Target, an HPt domain-containing protein from Planctomycetota: MEVKDFSGIKNGGPLPSPQEIQPPKDIDDLLGDFIDSTNSQLEELEQAALEYESGTNREENAAVIRRVLHKIKGEAGMVGIDDIALLSHSAEDAFEQLPDDYRCDMVLRFGDWVSAAIDKLASHV

Starting design, a 65-residue minibinder: SSLEKLLKKIIKIADRLAKKFEELIKQLEEAESGEEAAEVEKKLAFTLENMDFFFEWIEENLAAQ

Structure prediction before any mutation:
């Protein structure tokens, strides 16, 4: 089994295509709950990233971003959506390593990738 | 009830994680090199992180009942 490489999230590098995502065979009714939760979390993430970029409440918005990345990673890992969990892990690392001015663009790119992935997963429901 | 639905979800996730852990133990036993074993150990660490999150998730969702 080939493990996909998400290190490109940090520096705007190449990422695996979200269109290749597949749910695990035994996910059943967990997929719908995951999609709903992740959609809600992505809305919160985008708001926090944009406020972070504006300079407003940077420490509070960074805490929101960290919490949402952790939650998406954990919920994806629990249900076996490994691509999203691995991307989320790389995004957590990238967030801590990047200078402040580069964080928003990385987080928004993460959100776009995950949004496309869950749109693809929703076609299986 | 909502508690019954939550408990069924917990059981399904627990079963999935246990099966993942069992599969990784088999891969570790079958590893033919230190490099192969190290890759399996990284996957085990990832699975253990998922189990830690699952326990936190359980606590939060039961508290919301």
């Amino acid at each position: 089994m080939e493990v996909k490489d998400f290190s490109g999230i940090k520096n705007g590098g190449p990422l695996p295509s979200p269109q290749e995502i597949q749910p695990p065979k035994d996910i059943d009714d967990l997929l719908g709950d995951f999609i709903d939760s992740t959609n809600s979390q992505l809305e919160e993430l985008e708001q926090a990233a944009l406020e972070y970029e504006s300079g407003t409440n940077r420490e509070e918005n960074a805490a929101v971003i960290r919490r949402v990345l952790h939650k998406i990673k954990g919920e994806a890992g629990m249900v076996g959506i490994d691509d999203i969990a691995l991307l989320s892990h790389s995004a957590e690392d990238a967030f801590e390593q990047l200078p402040d001015d580069y964080r928003c663009d990385m987080v928004l790119r993460f959100g776009d990738w995950v949004s496309a992935a869950i749109d693809k997963l929703a076609s299986h429901v | 009830s909502s508690l019954e639905k939550l408990l069924k979800k917990i059981i399904k996730i627990a079963d999935r994680l246990a099966k993942k852990f069992e599969e990784l133990i088999k891969q570790l036993e079958e590893a033919e090199s230190g490099e192969e074993a190290a890759e399996v150990e990284k996957k085990l660490a990832f699975t253990l992180e998922n189990m830690d999150f699952f326990f936190e998730w359980i606590e939060e969702n039961l508290a919301a009942q």

The site was a largely helical surface where the target's nonpolar L30, M78 and V79 lay among charged residues. From binder helix 1, K9, K12 and I13 covered target L30, while K9 and K20 formed salt bridges with target D33 and D82, respectively. From helix 2, F46 rested on target A85 and L86, and F53, F54 and W57 gathered around target M78. All structures and binding effects described here came from computation rather than measurement.

Each variant was built on the working design, the best so far, which was initially the starting sequence. Swaps always refer to binder residues.

## Variant 1: R16K, E49R

According to the model, R16K with E49R likely diminished binding. Binder R16 had hydrogen-bonded to the backbone of target G77 and M78 and leaned on V79, whereas lysine turned toward target D26, D28 and L30. On helix 2, E49R gave up a faint contact with target K73. Arginine's broad guanidinium group may have suited the backbone site better than lysine's amine, but the swaps were not separated. Neither was kept.

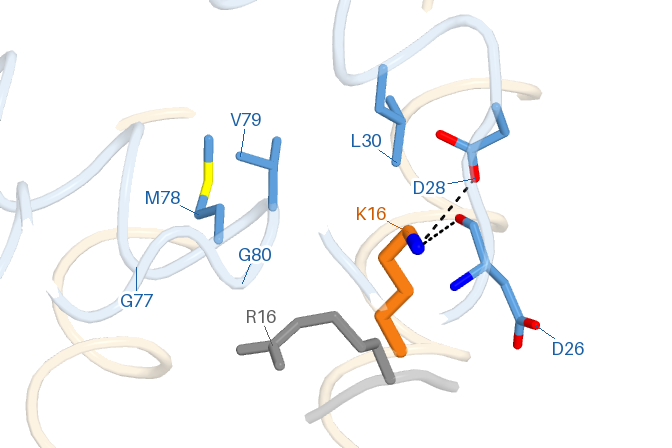
R16K, with the old side chain in gray, the new one in orange, and target residues including D26, D28, G77 and M78 in blue. Each close-up shows one of several predicted models, with close polar atoms joined by dashes; a bond that most other predictions lack is treated as absent in the text.

## Variant 2: K12M, R16L, W57I

Carrying K12M, R16L and W57I, the binder was predicted to bind far worse than the working design. It could not be placed reliably on the target, so its new contacts were unknown. The swaps, all discarded, removed two positive charges from helix 1, the hydrogen bonds of binder R16 and a large ring covering target M78.

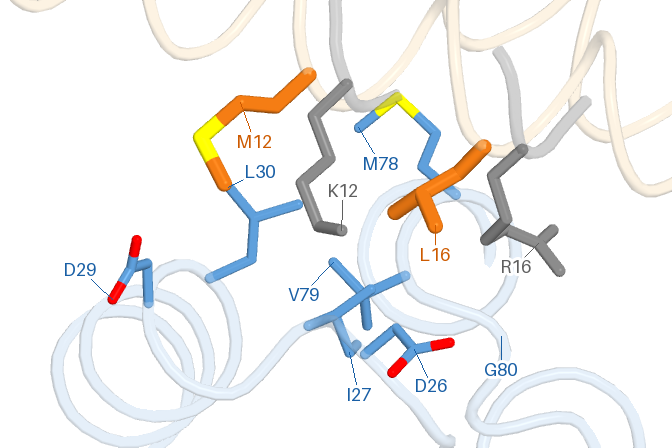
R16L and K12M near target L30, M78 and V79.

## Variant 3: F53K, F54Y

Introducing F53K and F54Y sharply lowered the predicted affinity. Binder F53 had stretched across target H70, K71, G74, E75 and M78, with its neighbor F54 also meeting that methionine. No dependable bound arrangement emerged, and the pair was dropped. A charge and a hydroxyl may have been costly to bury where two nonpolar rings had sat.

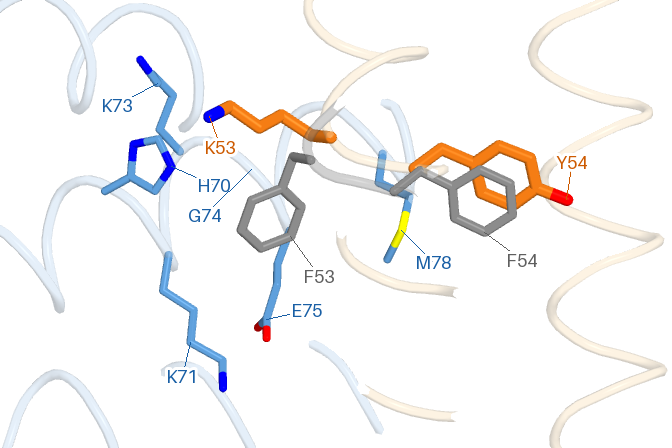
F53K and F54Y beside target H70, K71, G74 and M78.

## Variant 4: I13F, L17V, F53Y

The variant with I13F, L17V and F53Y behaved in the model as a severely compromised binder and was set aside. Binder I13 had fitted against target L30 and M78, and binder L17 had grazed the latter. Enlarging one and shortening the other, while adding a hydroxyl at binder position 53, may have spoiled the fit, although the complex was too uncertain to show how.

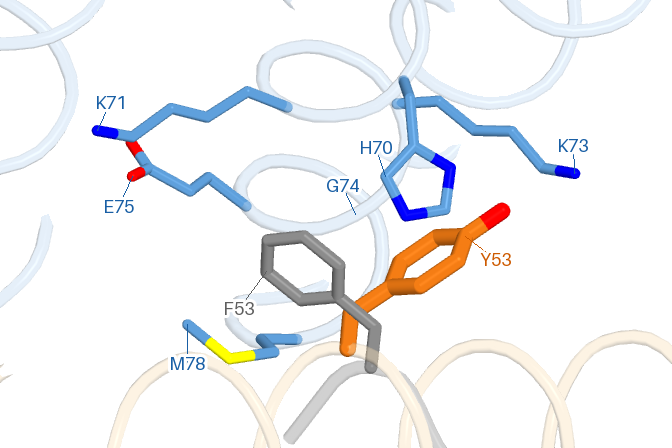
F53Y, with the variant laid onto the working design's pose, near target H70, G74 and M78.

## Variant 5: K12M, R16M

With K12M and R16M, predicted recognition of the target was poorer than in the working design, which was retained. Binder M12 still lay against target L30, and binder M16 met target I27 and V79. Methionine thus preserved nonpolar contact, suggesting that the loss lay in the missing hydrogen bonds or the reduced positive charge beside an acidic stretch of the target.

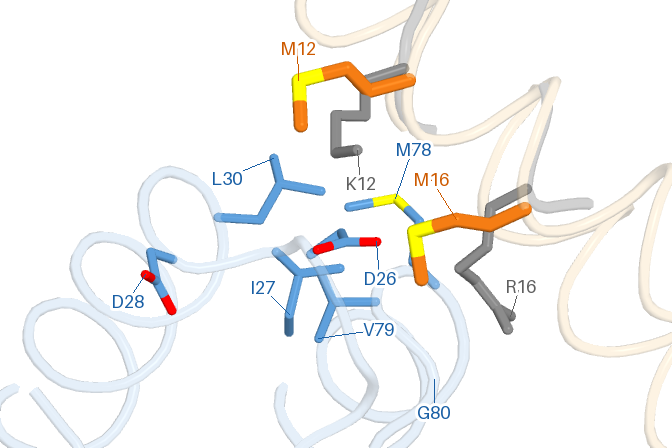
R16M and K12M with target I27, L30 and V79.

## Variant 6: K9Y, K12R, E56T

The model indicated that K9Y, K12R and E56T together likely weakened binding. Tyrosine kept the contact with target L30 but forfeited the salt bridge to D33, and E56T removed a light touch on target H70. Binder R12 gained a salt bridge to target D29 and a hydrogen bond to the D26 backbone, apparently too little to compensate. None was carried forward.

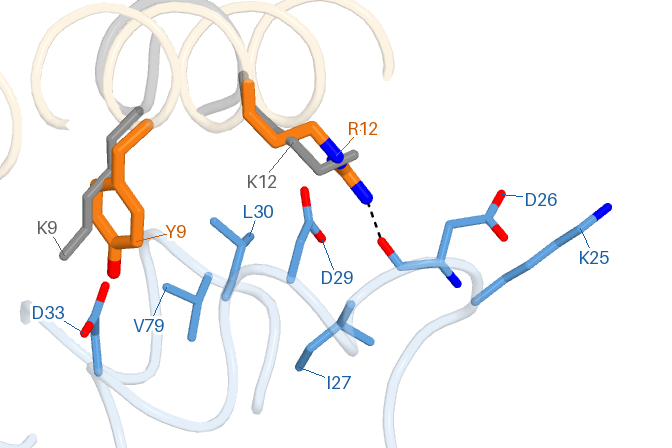
K12R and K9Y near target D26, D29, L30 and D33.

## Variant 7: K43Q, W57Y

Bearing K43Q and W57Y, the binder was expected to bind less well than the working design, so both were dropped. Binder position 43 still only brushed the target's N-terminus, and tyrosine still lay on target M78. The smaller ring may have covered the methionine less fully, but the contacts gave no clear explanation.

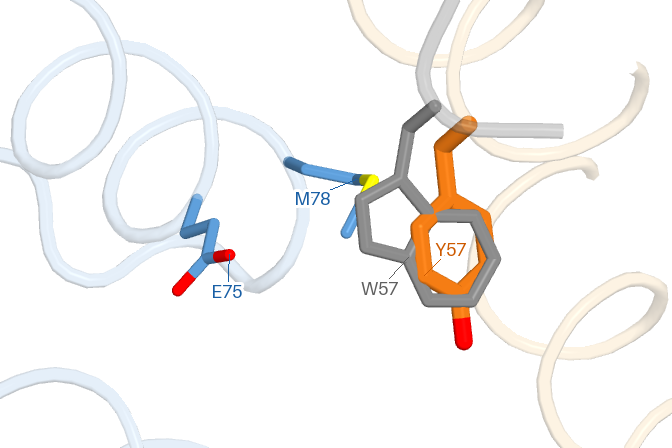
W57Y beside target E75 and M78.

## Variant 8: K9F, F53Q

Putting K9F and F53Q into the binder greatly reduced its computed affinity. Phenylalanine could not replace the salt bridge to target D33, and glutamine offered a polar amide where a ring had covered target G74 and M78. With no trustworthy complex to inspect, either loss remained a plausible cause. The working design stood.

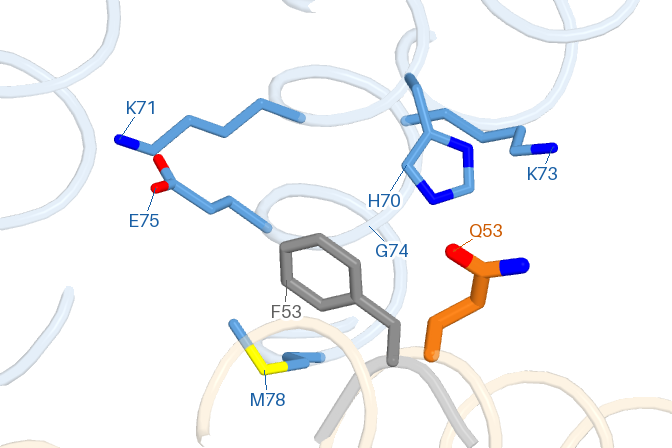
F53Q with target H70, G74, E75 and M78.

## Variant 9: K43F, F53P

The K43F, F53P variant was modelled as a much weaker binder and was discarded. Its position on the target was unresolved. Binder K43 had been peripheral, whereas proline removed the broad contact of binder F53. Lacking a backbone amide hydrogen, proline may also have distorted helix 2.

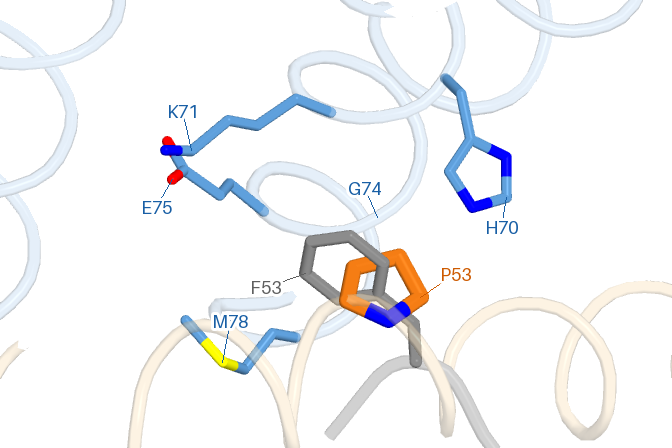
F53P near target H70, K71, G74 and M78.

## Variant 10: I13S, L17H, E49K

In the I13S, L17H, E49K variant, computed recognition was far poorer than in the working design. No reliable binding mode was found, and the swaps were not kept. Two of them made the helix 1 surface facing target M78 more polar, and the third put a positive charge near target K73. Lost nonpolar contact and repulsion could both have contributed.

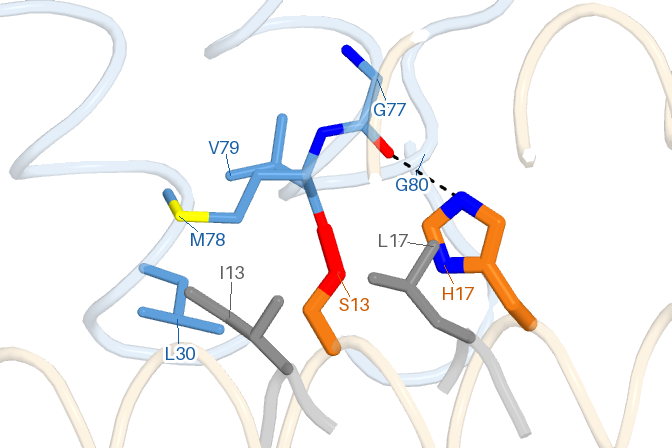
I13S and L17H near target L30, M78 and V79.

## Variant 11: E32G, K43A, E59A

By the model's account, E32G, K43A and E59A likely cut binding severely, and none was retained. The contacts did not explain this: binder E32, in the loop, and E59 had no stable partner, and binder K43 only skimmed target M1 and V3. The variant could not be positioned with confidence, perhaps because of an indirect effect such as added loop flexibility from glycine.

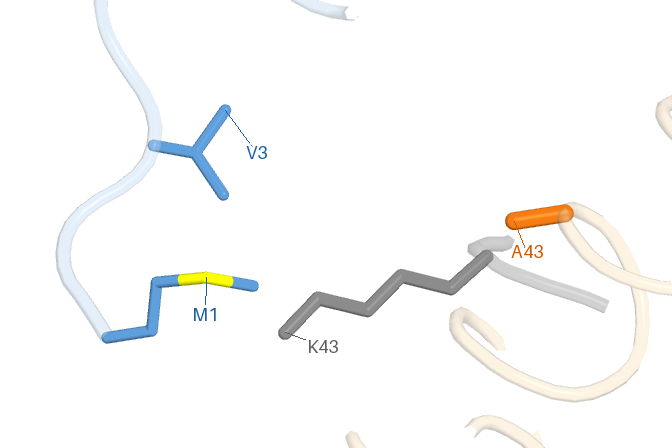
K43A, with the variant laid onto the working design's pose, near target M1 and V3.

## Variant 12: K12L, R16T

Carrying K12L and R16T, the binder was predicted to bind much less well, leaving the working design unchanged. Leucine maintained contact with target L30, but threonine scarcely reached target I27, M78 and V79 and made none of arginine's hydrogen bonds. Binder K20 picked up a bond to the target G77 backbone, which seemingly did not offset the lost reach and charge.

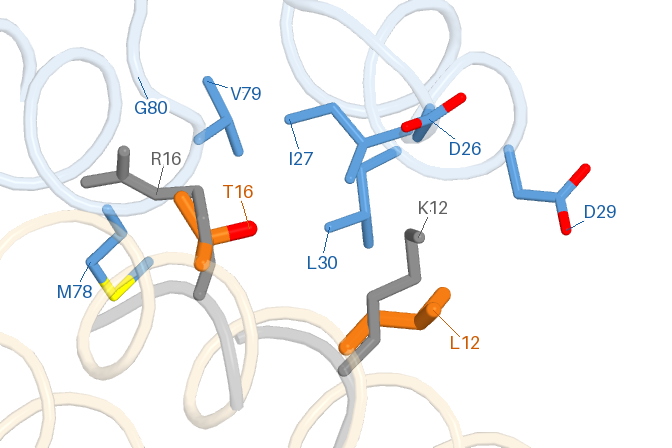
R16T and K12L with target I27, L30, M78 and V79.

## Variant 13: E35S, N50Q, W57Y

Introducing E35S, N50Q and W57Y lowered the modelled affinity, and the set was dropped. Binder position 35 made no lasting contact, while binder Q50 and Y57 met target G77 and M78, respectively, as their predecessors had. These contacts revealed no cause. W57Y had now appeared in two weaker variants, though never alone.

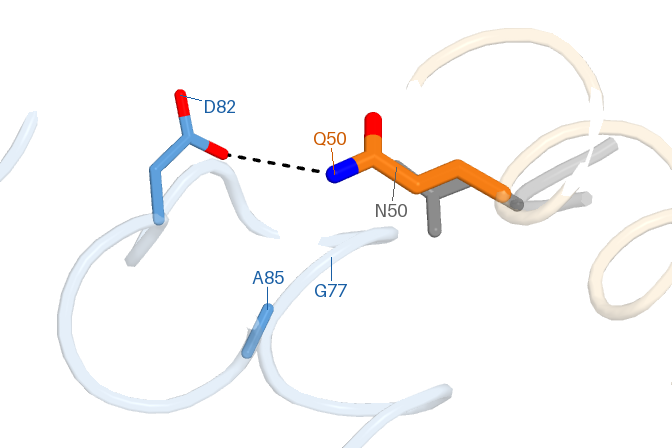
N50Q near target G77, D82 and A85.

## Variant 14: K43Y, E49H

The K43Y, E49H variant behaved as a compromised binder in the prediction and was not adopted. Tyrosine turned a marginal contact into packing against target V3 and L86, while histidine lost the light contact with target K73. The acid at binder position 49 may have mattered more than the added packing.

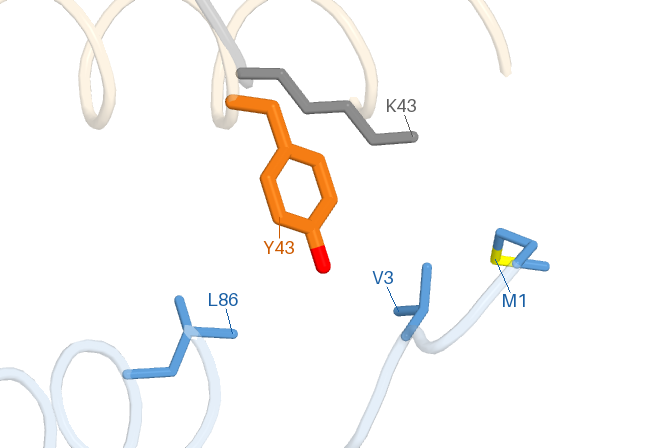
K43Y with target M1, V3 and L86.

## Variant 15: D15N, I25Q, F46M

With D15N, I25Q and F46M, predicted recognition improved over the working design. Binder positions 15 and 25 had no persistent target contact before or after. Binder M46 rested on target L86, where phenylalanine had also met A85. Meanwhile, binder R16 gave up its bond to target M78 and its contact with V79, gaining hydrogen bonds to the backbone of target K25 and D26.

Flexible methionine may have let the helices settle differently, but no single swap could be credited. All three entered the working design.

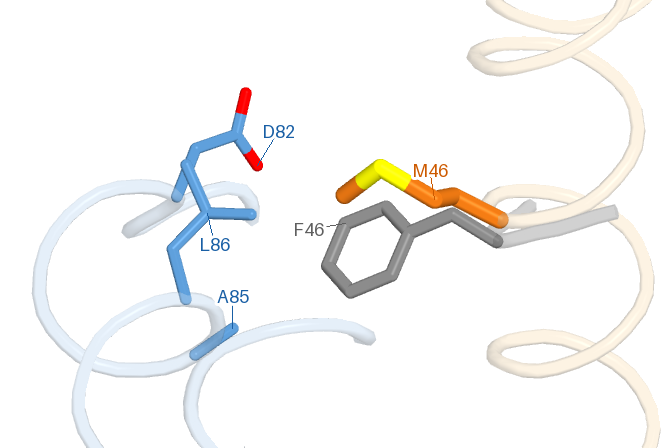
F46M beside target D82, A85 and L86.

## Variant 16: N50T, F55K

The model suggested that N50T with F55K likely enhanced binding further. In the working design, binder N50 lay against target G77 and hydrogen-bonded to its backbone. Threonine lost that bond but touched both G77 and M78, while binder position 55 remained without a regular partner. Binder R16, K43 and M46 also gained packing against target V79, V3 and H89, respectively.

Threonine's methyl group plausibly suited this nonpolar patch, although F55K may have contributed indirectly. Both swaps were carried forward.

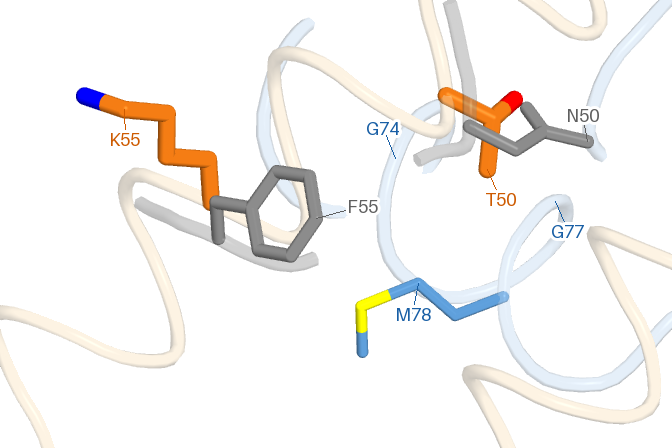
N50T and F55K, shown with target G74, G77 and M78.

## Variant 17: E49R, F53V

Carrying E49R and F53V, the binder was expected to bind worse than the updated working design. Binder E49 had by then formed a salt bridge with target K73, which arginine exchanged for packing and a hydrogen bond with target H89. Valine kept target H70, G74 and M78 but no longer reached K71 or E75. Gains elsewhere, including a salt bridge from binder R16 to target D28, apparently fell short, and neither swap was kept.

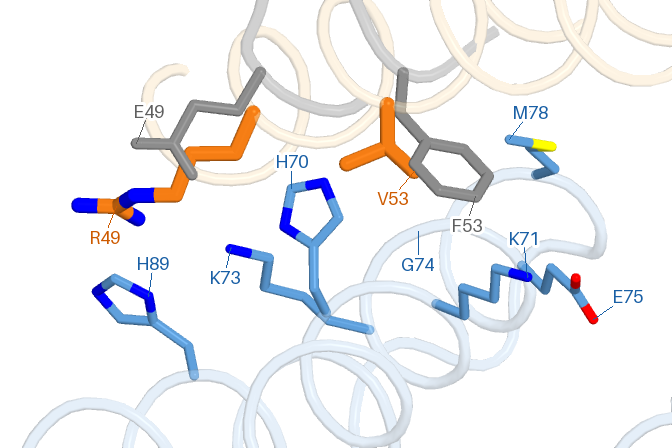
F53V and E49R with target K71, K73, E75, M78 and H89.

## Variant 18: K9R, F53Y, F54M

Introducing K9R, F53Y and F54M reduced the predicted affinity, and the working design was retained. Arginine preserved the salt bridge to target D33, tyrosine met the same residues as binder F53, and methionine still touched target M78. Binder R16 shifted from target V79 to D28. Such similar contacts explained little, although burying a hydroxyl or losing a ring may have carried a cost.

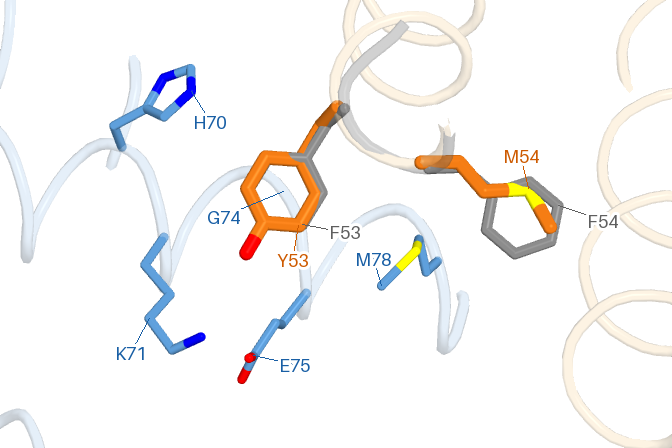
F53Y and F54M beside target H70, G74, E75 and M78.

## The resulting design

The best design was variant 16, which combined D15N, I25Q, F46M, N50T and F55K and was predicted to bind far better than the start, with a confidently modelled interface.

Final sequence: SSLEKLLKKIIKIANRLAKKFEELQKQLEEAESGEEAAEVEKKLAMTLETMDFFKEWIEENLAAQ

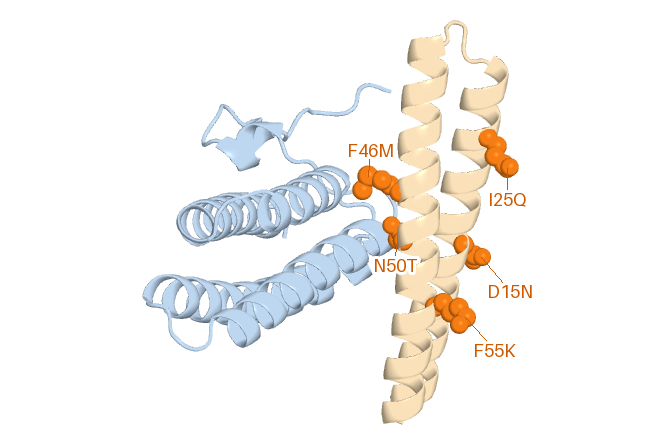
The final complex, with the target in pale blue, the binder in pale orange and side chains that differ from the start as orange spheres.

The predictions favored a nonpolar cluster around target M78, formed by binder I13, F53, F54 and W57 together with the compact T50. Phenylalanine at binder position 53 appeared especially well suited, probably because target G74, having no side chain, left room for a flat ring. Nearby, flexible binder M46 covered target A85, L86 and H89.

Around this core, the predictions favored long, complementary charged side chains: binder K9, K12 and K20 paired with target D33, D29 and D82, and binder E49 with target K73. Arginine was preferred at binder position 16, within reach of target V79 and nearby backbone groups.

The changes to avoid, on these predictions, were replacing binder R16 or F53, reshaping the cluster at positions 13, 54 and 57 or making it more polar, and removing or reversing the paired charges. Because every variant combined swaps, these preferences remained inferences from recurring patterns.